Target, a type II toxin-antitoxin system RelE/ParE family toxin: MSPKRGDRVTVPPPDDEWDVRFGTSEAVRGWEELCRLALSNTRRCLEALRSEPRSRSNHERQHRLRGDLATHQHNGRNLEQWEYEVTSGGRVRYVINDDDRTIWIVYASPRHPKDTDR

Starting design, a 64-residue minibinder: MLSDYQKFRLEKIIDWIKKNPDPQDDINDFIKALKEFKAGKGAEFFGSEEDELDFEDFKKKLKQ

The two are predicted to dock like this:
């Protein structure tokens, strides 16, 4: 898709970067809250997802989830699920699609777990 | 009184603050969490222990 008038000026990503997208509307809202509350850490999260979504060197913040959370269904596919700890209570969960080199953010929350999001 | 999981989370957060060259977001979040803990809301600060890979390693260290 070609850029249009009014679009933010960008460049194509390098071949070794992942395309990061929102997979749910709840993730959009949670991400926006993270940006308001912890912008610097949230920016680092995005950079990490773009460059090393399966990072083993950043195990203090990034890890593959286990058990029932080890995979997450996204558009009919069961994809491996990871979590990034943005802050002490802030979490971003994402799934990795190797077929199109896309990272889907499926959950984001700044501090309040889903039980407050009725 | 803090649980073993709560102690693990506090040590991890302190370590983040010590190691991060730009720790302001972690510091700000930690201050909020301490205020909530003081007000009786501390469990919400620590997240879910069943999701925590590092906690299993921490539990092993406690038994040594």
């Amino acid at each position: 898709m070609s850029p249009k008038r009014g679009d933010r000026v960008t460049v194509p990503p390098p071949d070794d970067e992942w395309d990061v997208r929102f997979g749910t509307s709840e993730a959009v809202r949670g991400w926006e809250e993270l940006c308001r509350l912890a912008l610097s850490n949230t920016r680092r999260c995005l950079e990490a997802l773009r460059s090393e979504p399966r990072s083993r060197s950043n195990h203090e913040r990034q890890h593959r989830l286990r058990g029932d959370l080890a995979t997450h269904q996204h558009n009919g596919r069961n994809l491996e699920q990871w979590e990034y700890e943005v802050t002490s209570g802030g979490r971003v969960r994402y799934v990795i699609n190797d077929d199109d080199r896309t990272i889907w953010i499926v959950y984001a929350s700044p501090r309040h777990p889903k039980d407050t999001d009725r | 009184m803090l649980s073993d999981y709560q102690k693990f989370r506090l040590e991890k957060i302190i370590d983040w603050i010590k190691k991060n060259p730009d720790p302001q977001d972690d510091i700000n979040d930690f201050i909020k969490a301490l205020k909530e803990f003081k007000a009786g809301k501390g469990a919400e600060f620590f997240g879910s222990e069943e999701d925590e890979l590092d906690f299993e390693d921490f539990k092993k260290k406690l038994k040594q």

The site spans a helical patch of the target (S40, N41, R44), two loops (E60 and R61 through R66; T87 and S88) and strands of mixed charge (E83, E85, R91, R93). Binder helix 1 lies across both loops, helix 2 runs from the helical patch to target S88, and helix 3 faces the strands and target R66. All structures and binding outcomes described here are computed, not measured. Each mutant is built from, and compared with, the best design so far, called the template. Replacements always refer to the binder.

R9D+D51W weakens the modelled interaction. In the template, R9 forms a salt bridge with target E85, and D51 forms one with target R93. The mutant cannot be placed reliably; the charge reversal, the bulky uncharged indole or both may be responsible.

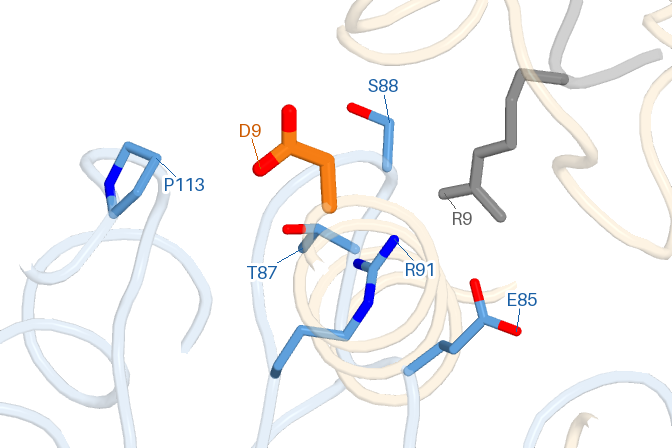
R9D overlaid on the template pose near target E85, S88 and R91, with the old side chain gray, the new one orange and target residues blue. Here and below, any dashes link polar atoms that lie close in one sampled model; the text counts only contacts that most of the models share.

A33L+D51T is inferior by the score. A33 has no persistent target contact, while threonine removes the charge that pairs D51 with target R93. Losing that pair or crowding helix 2 with leucine could matter, but the mutant's pose is too uncertain to tell.

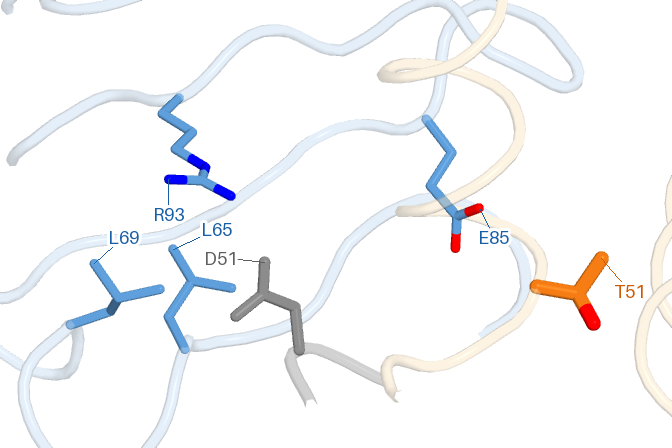
D51T overlaid on the template pose near target E85 and R93.

E44D+D54P is predicted to destabilize the complex, and its placement is unresolved. E44 makes no lasting contact and D54 only grazes target H59 and E60, so the contacts explain little. Proline, which lacks a backbone amide hydrogen, may disturb helix 3.

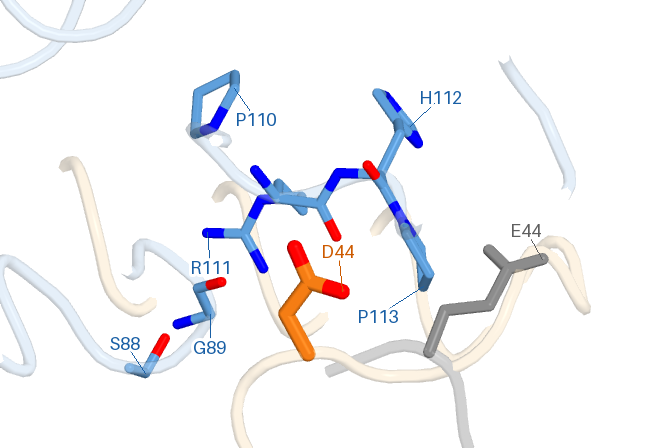
E44D overlaid on the template pose near target S88, H112 and P113.

With E52D+L53F, the modelled interaction gets weaker. E52 sits near the like charge of target E85, and L53 rests against target H63 and R66. Aspartate keeps the negative charge and phenylalanine may fit the leucine's space poorly, although no dependable pose is available to check this.

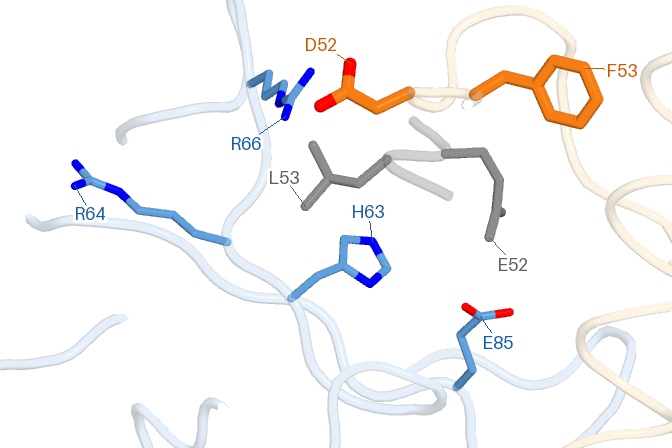
E52D+L53F overlaid on the template pose near target H63, R66 and E85.

With D15S+D57E, the modelled interaction gets much stronger. D15 places a carboxylate beside target E60, whereas the neutral S15 hydrogen-bonds to it. Position 57 has no steady contact before or after, so relief of repulsion at 15 is the likelier cause, though it is not tested alone. Binder W16 and N20 gain hydrogen bonds to the target's E60 backbone and N41, respectively, while binder R9 loses its links to target E85 and S88 and its unfavorable approach to R91. This mutant becomes the template.

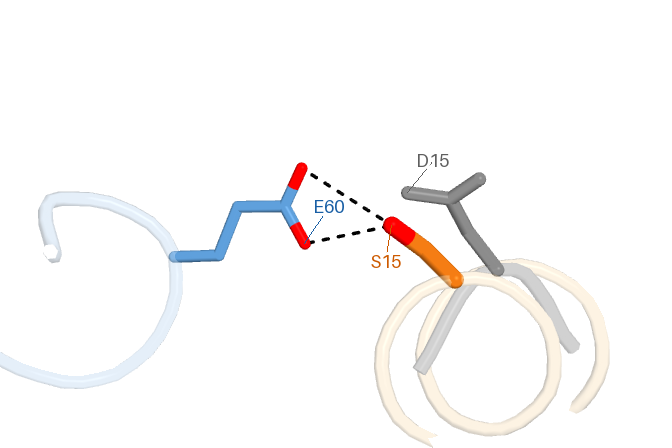
D15S beside target E60.

D26W is far inferior by the score. D26 both hydrogen-bonds to target N41 and forms a salt bridge with target R61. Tryptophan is large and lacks the carboxylate serving these partners, which plausibly explains why no reliable binding mode emerges.

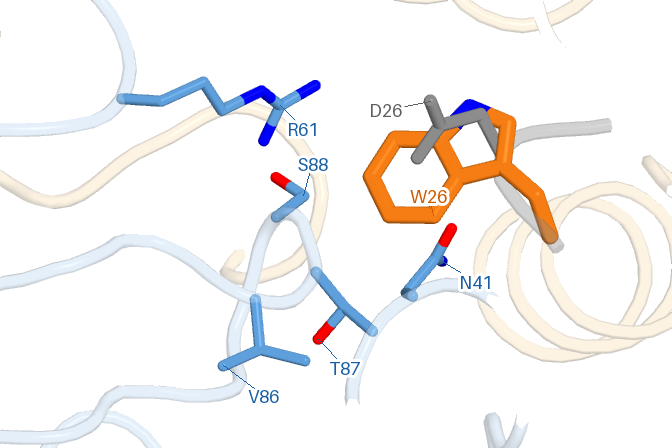
D26W overlaid on the template pose near target N41 and R61.

F46E+D54Q is predicted to stabilize the complex. F46 lies against target H112, P113 and K114, while E46 makes a backbone hydrogen bond to H112. D54 has no steady partner in this template, but Q54 hydrogen-bonds to target E85, an acid that should suit a longer, neutral amide. Binder E50 also shifts its packing from target H63 to L65. Either replacement could supply the gain, and both are carried forward.

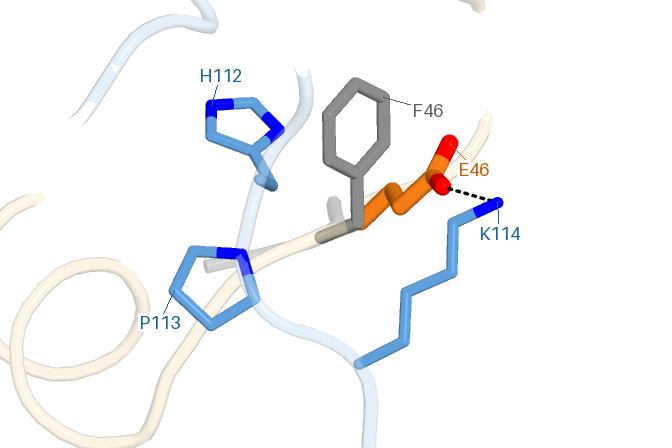
F46E beside target H112, P113 and K114.

K12Y greatly weakens the modelled interaction. K12 forms a salt bridge with target E85, despite lying near target R91. Tyrosine instead leans on target E60 and bonds to its backbone, and binder K19 stops packing there. The charge pair appears to be worth more than these new contacts.

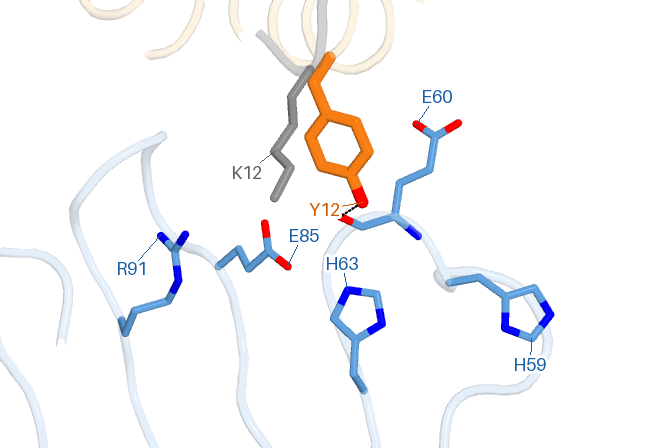
K12Y among target E60, E85 and R91.

By the score, W16R+S48D is inferior to the template. W16 spreads its ring over target R61, E85, T87 and S88. Arginine keeps the bond to the target E60 backbone and pairs with E85, but covers less surface and brings positive charge beside R61. At position 48, contact with target P113 gives way to a salt bridge with R93, close to the acidic E83. Each new attraction thus comes with a repulsion that may offset it.

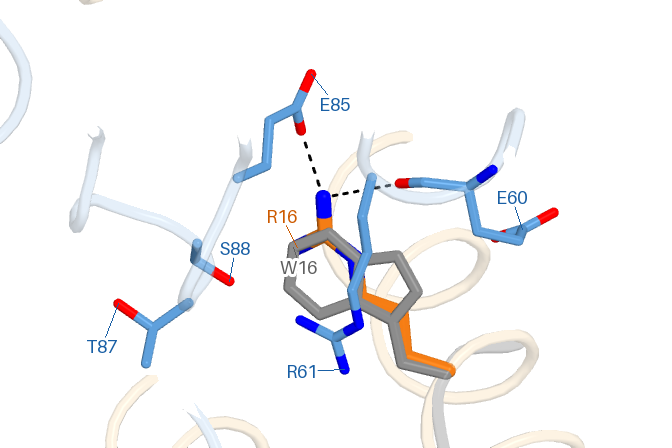
W16R among target E60, R61, E85, T87 and S88.

N20D+G47I is predicted to destabilize the complex severely. N20 hydrogen-bonds to target N41 and R44, whereas D20 forms salt bridges with R44 and R61. G47 only brushes target H112 and P113, and I47 finds no stable partner. The pose shifts, and binder Q54 loses its bond to target E85. The new charge may pull the binder out of position, or isoleucine may strain a loop that needs glycine's flexibility.

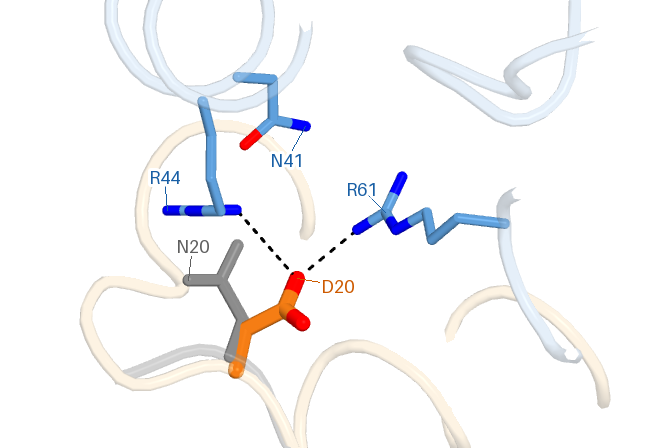
N20D near target N41, R44 and R61.

E52K leaves the modelled interaction essentially unchanged. Neither side chain holds a target contact in this background, which probably explains why the charge reversal is tolerated. Binder E46 gains some packing against target H112, but the template stays as it is.

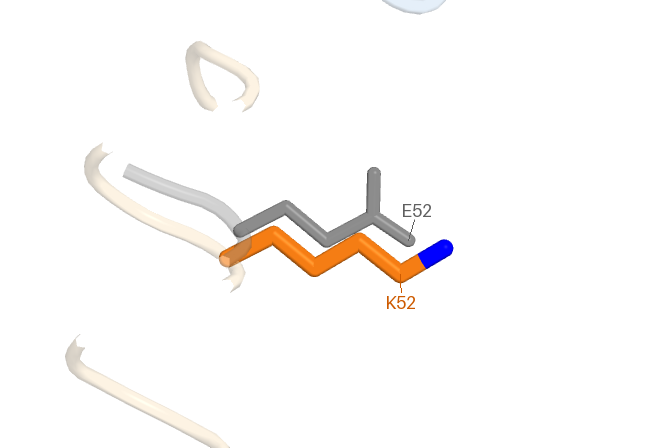
E52K, with no target residue close enough to be drawn.

D26L makes the modelled interaction much weaker and leaves the pose undetermined. Leucine is near aspartate in size, yet cannot keep its bonds to target N41 and R61. Together with D26W, this suggests that the loss of polar, charged contacts matters more than added bulk.

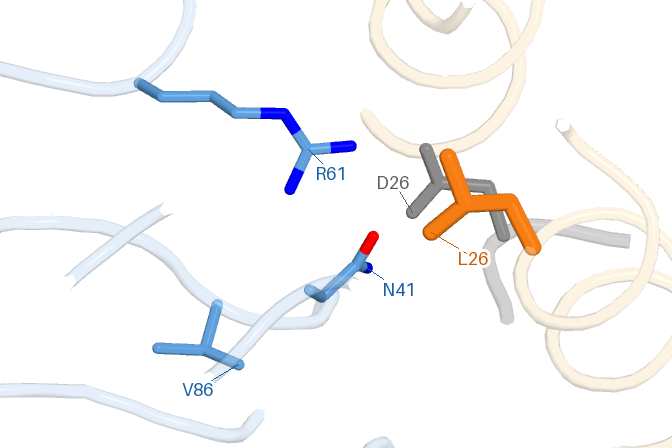
D26L overlaid on the template pose near target N41, R61 and V86.

N20E+D25W is markedly inferior by the score. D25 hydrogen-bonds to the backbone of target L39, S40 and N41, much as aspartate caps a helix. W25 trades these bonds for packing against target L37, A38, T87 and G89. E20, like D20, pairs with target R44 and R61. Both mutants with an acid at 20 fare badly despite added salt bridges, although neither isolates that position.

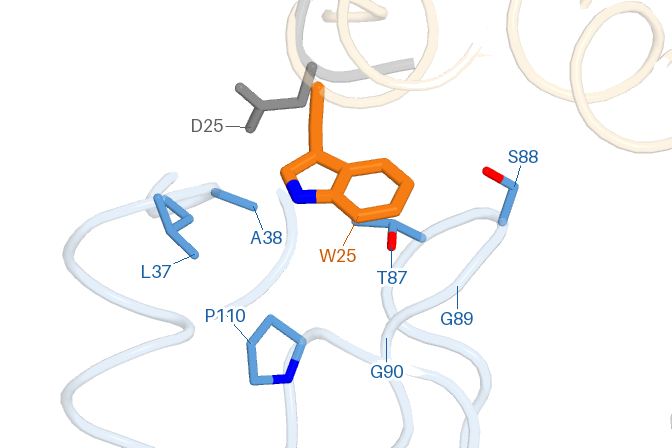
D25W near target L37, A38, T87 and G89, with the template binder overlaid on the new pose.

For P21W+D29S, the prediction is a strongly destabilized complex, with no trustworthy pose. P21 rests against target R44, and D29 hydrogen-bonds to the side chain and backbone of target S88. Serine may be too short to preserve those bonds, and removing proline may loosen the binder loop.

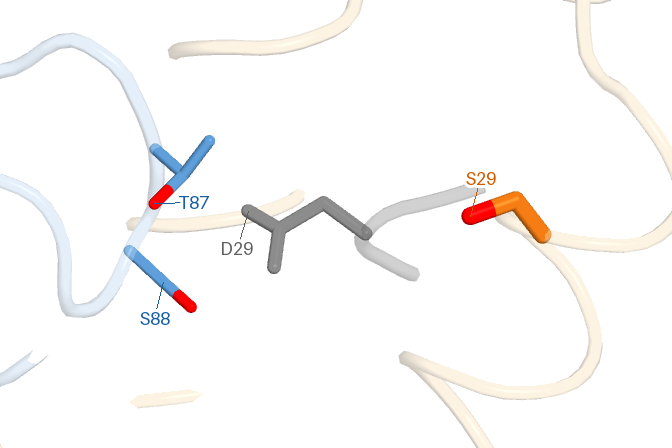
D29S overlaid on the template pose near target T87 and S88.

F37I is superior by the score and enters the template. Neither residue touches the target consistently, so direct contacts do not explain the gain. Binder R9 and D29 both gain packing against target S88, perhaps because the smaller side chain lets the binder's helices settle differently.

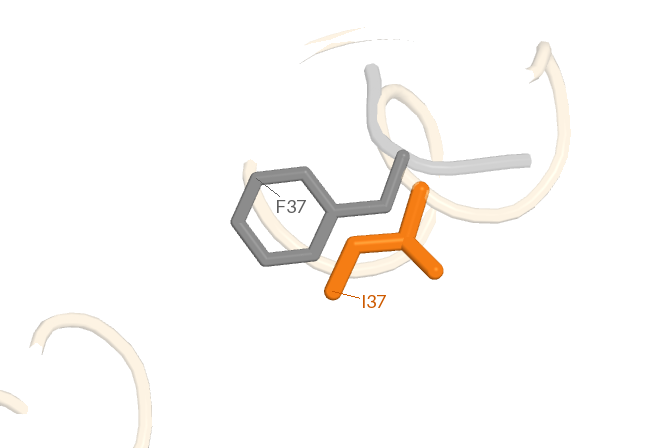
F37I, with no target residue near enough to be shown.

The modelled interaction gets far weaker with W16G+P21D. Glycine gives up all of W16's contacts with target E60, R61, E85, T87 and S88, and is also a poor helix former. D21 scarcely reaches target R44, against which proline rests. Loss of the indole is a likely cause, though the two effects are not separated.

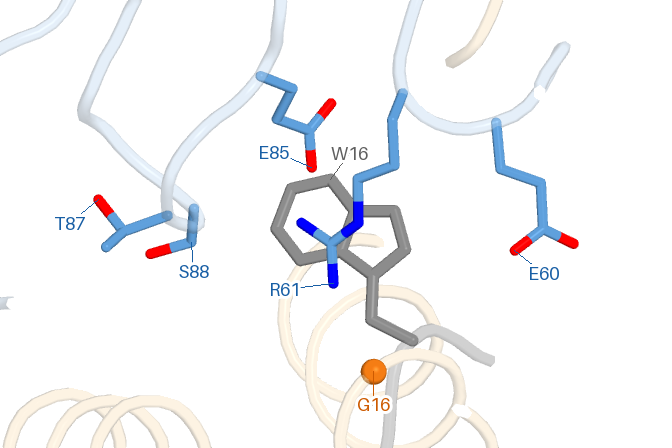
W16G among target E60, R61, E85, T87 and S88.

D22G+E50D is predicted to destabilize the complex greatly. Glycine removes the hydrogen bond from D22 to target S40. The shorter D50 still touches target L65 and bonds to H63, but loses the salt bridge to R66 and lies near the acidic E83. Binder W16, N20 and P21 also lose contacts, suggesting a disturbance that extends beyond the replaced residues.

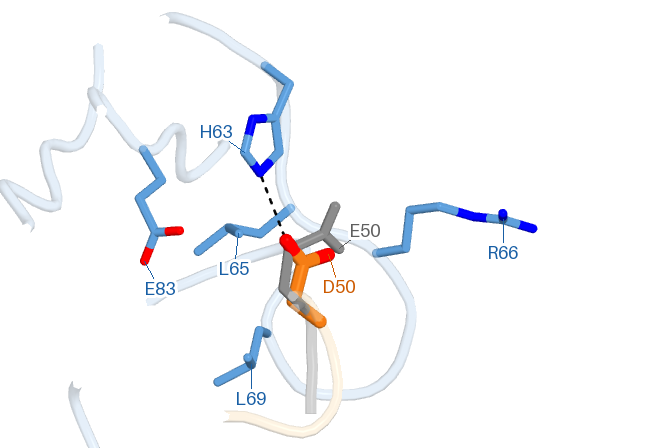
E50D among target H63, L65, R66 and E83.

The best design, far superior to the start by the score, carries D15S+F37I+F46E+D54Q+D57E: MLSDYQKFRLEKIISWIKKNPDPQDDINDFIKALKEIKAGKGAEFEGSEEDELQFEEFKKKLKQ

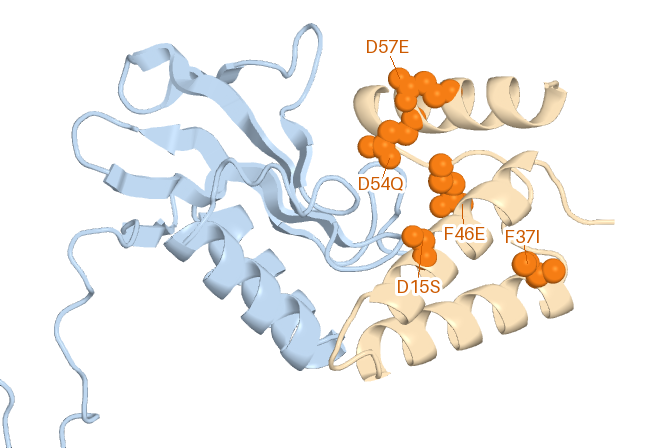
The whole final complex, with the target pale blue, the binder pale orange and side chains that differ from the start as orange spheres.

The final interface is predicted with confidence. On binder helix 1, the predictions favor a broad aromatic side chain at 16 between the target loops, a positive charge at 12 for target E85, and a small neutral hydrogen-bonding residue at 15 for target E60, which also pairs with binder K19. On helix 2, they favor aspartates at 25, 26 and 29, serving the target's L39 to N41 backbone, N41 and R61, and S88, respectively. The connecting binder loop retains N20, P21 and D22 against the helical patch. On helix 3, the preferred design has glutamates at 50 and 57, both reaching target R66 in the final model, and a neutral amide at 54 for target E85. Away from the interface, isoleucine is favored over phenylalanine at 37.

Single replacements support the preferences at 12, 26 and 37; the rest are inferred from paired replacements and contacts. The predictions argue against trading buried or paired charges for hydrophobic bulk, placing acids beside target E60 or E83, and adding salt bridges at the expense of existing packing and hydrogen bonds.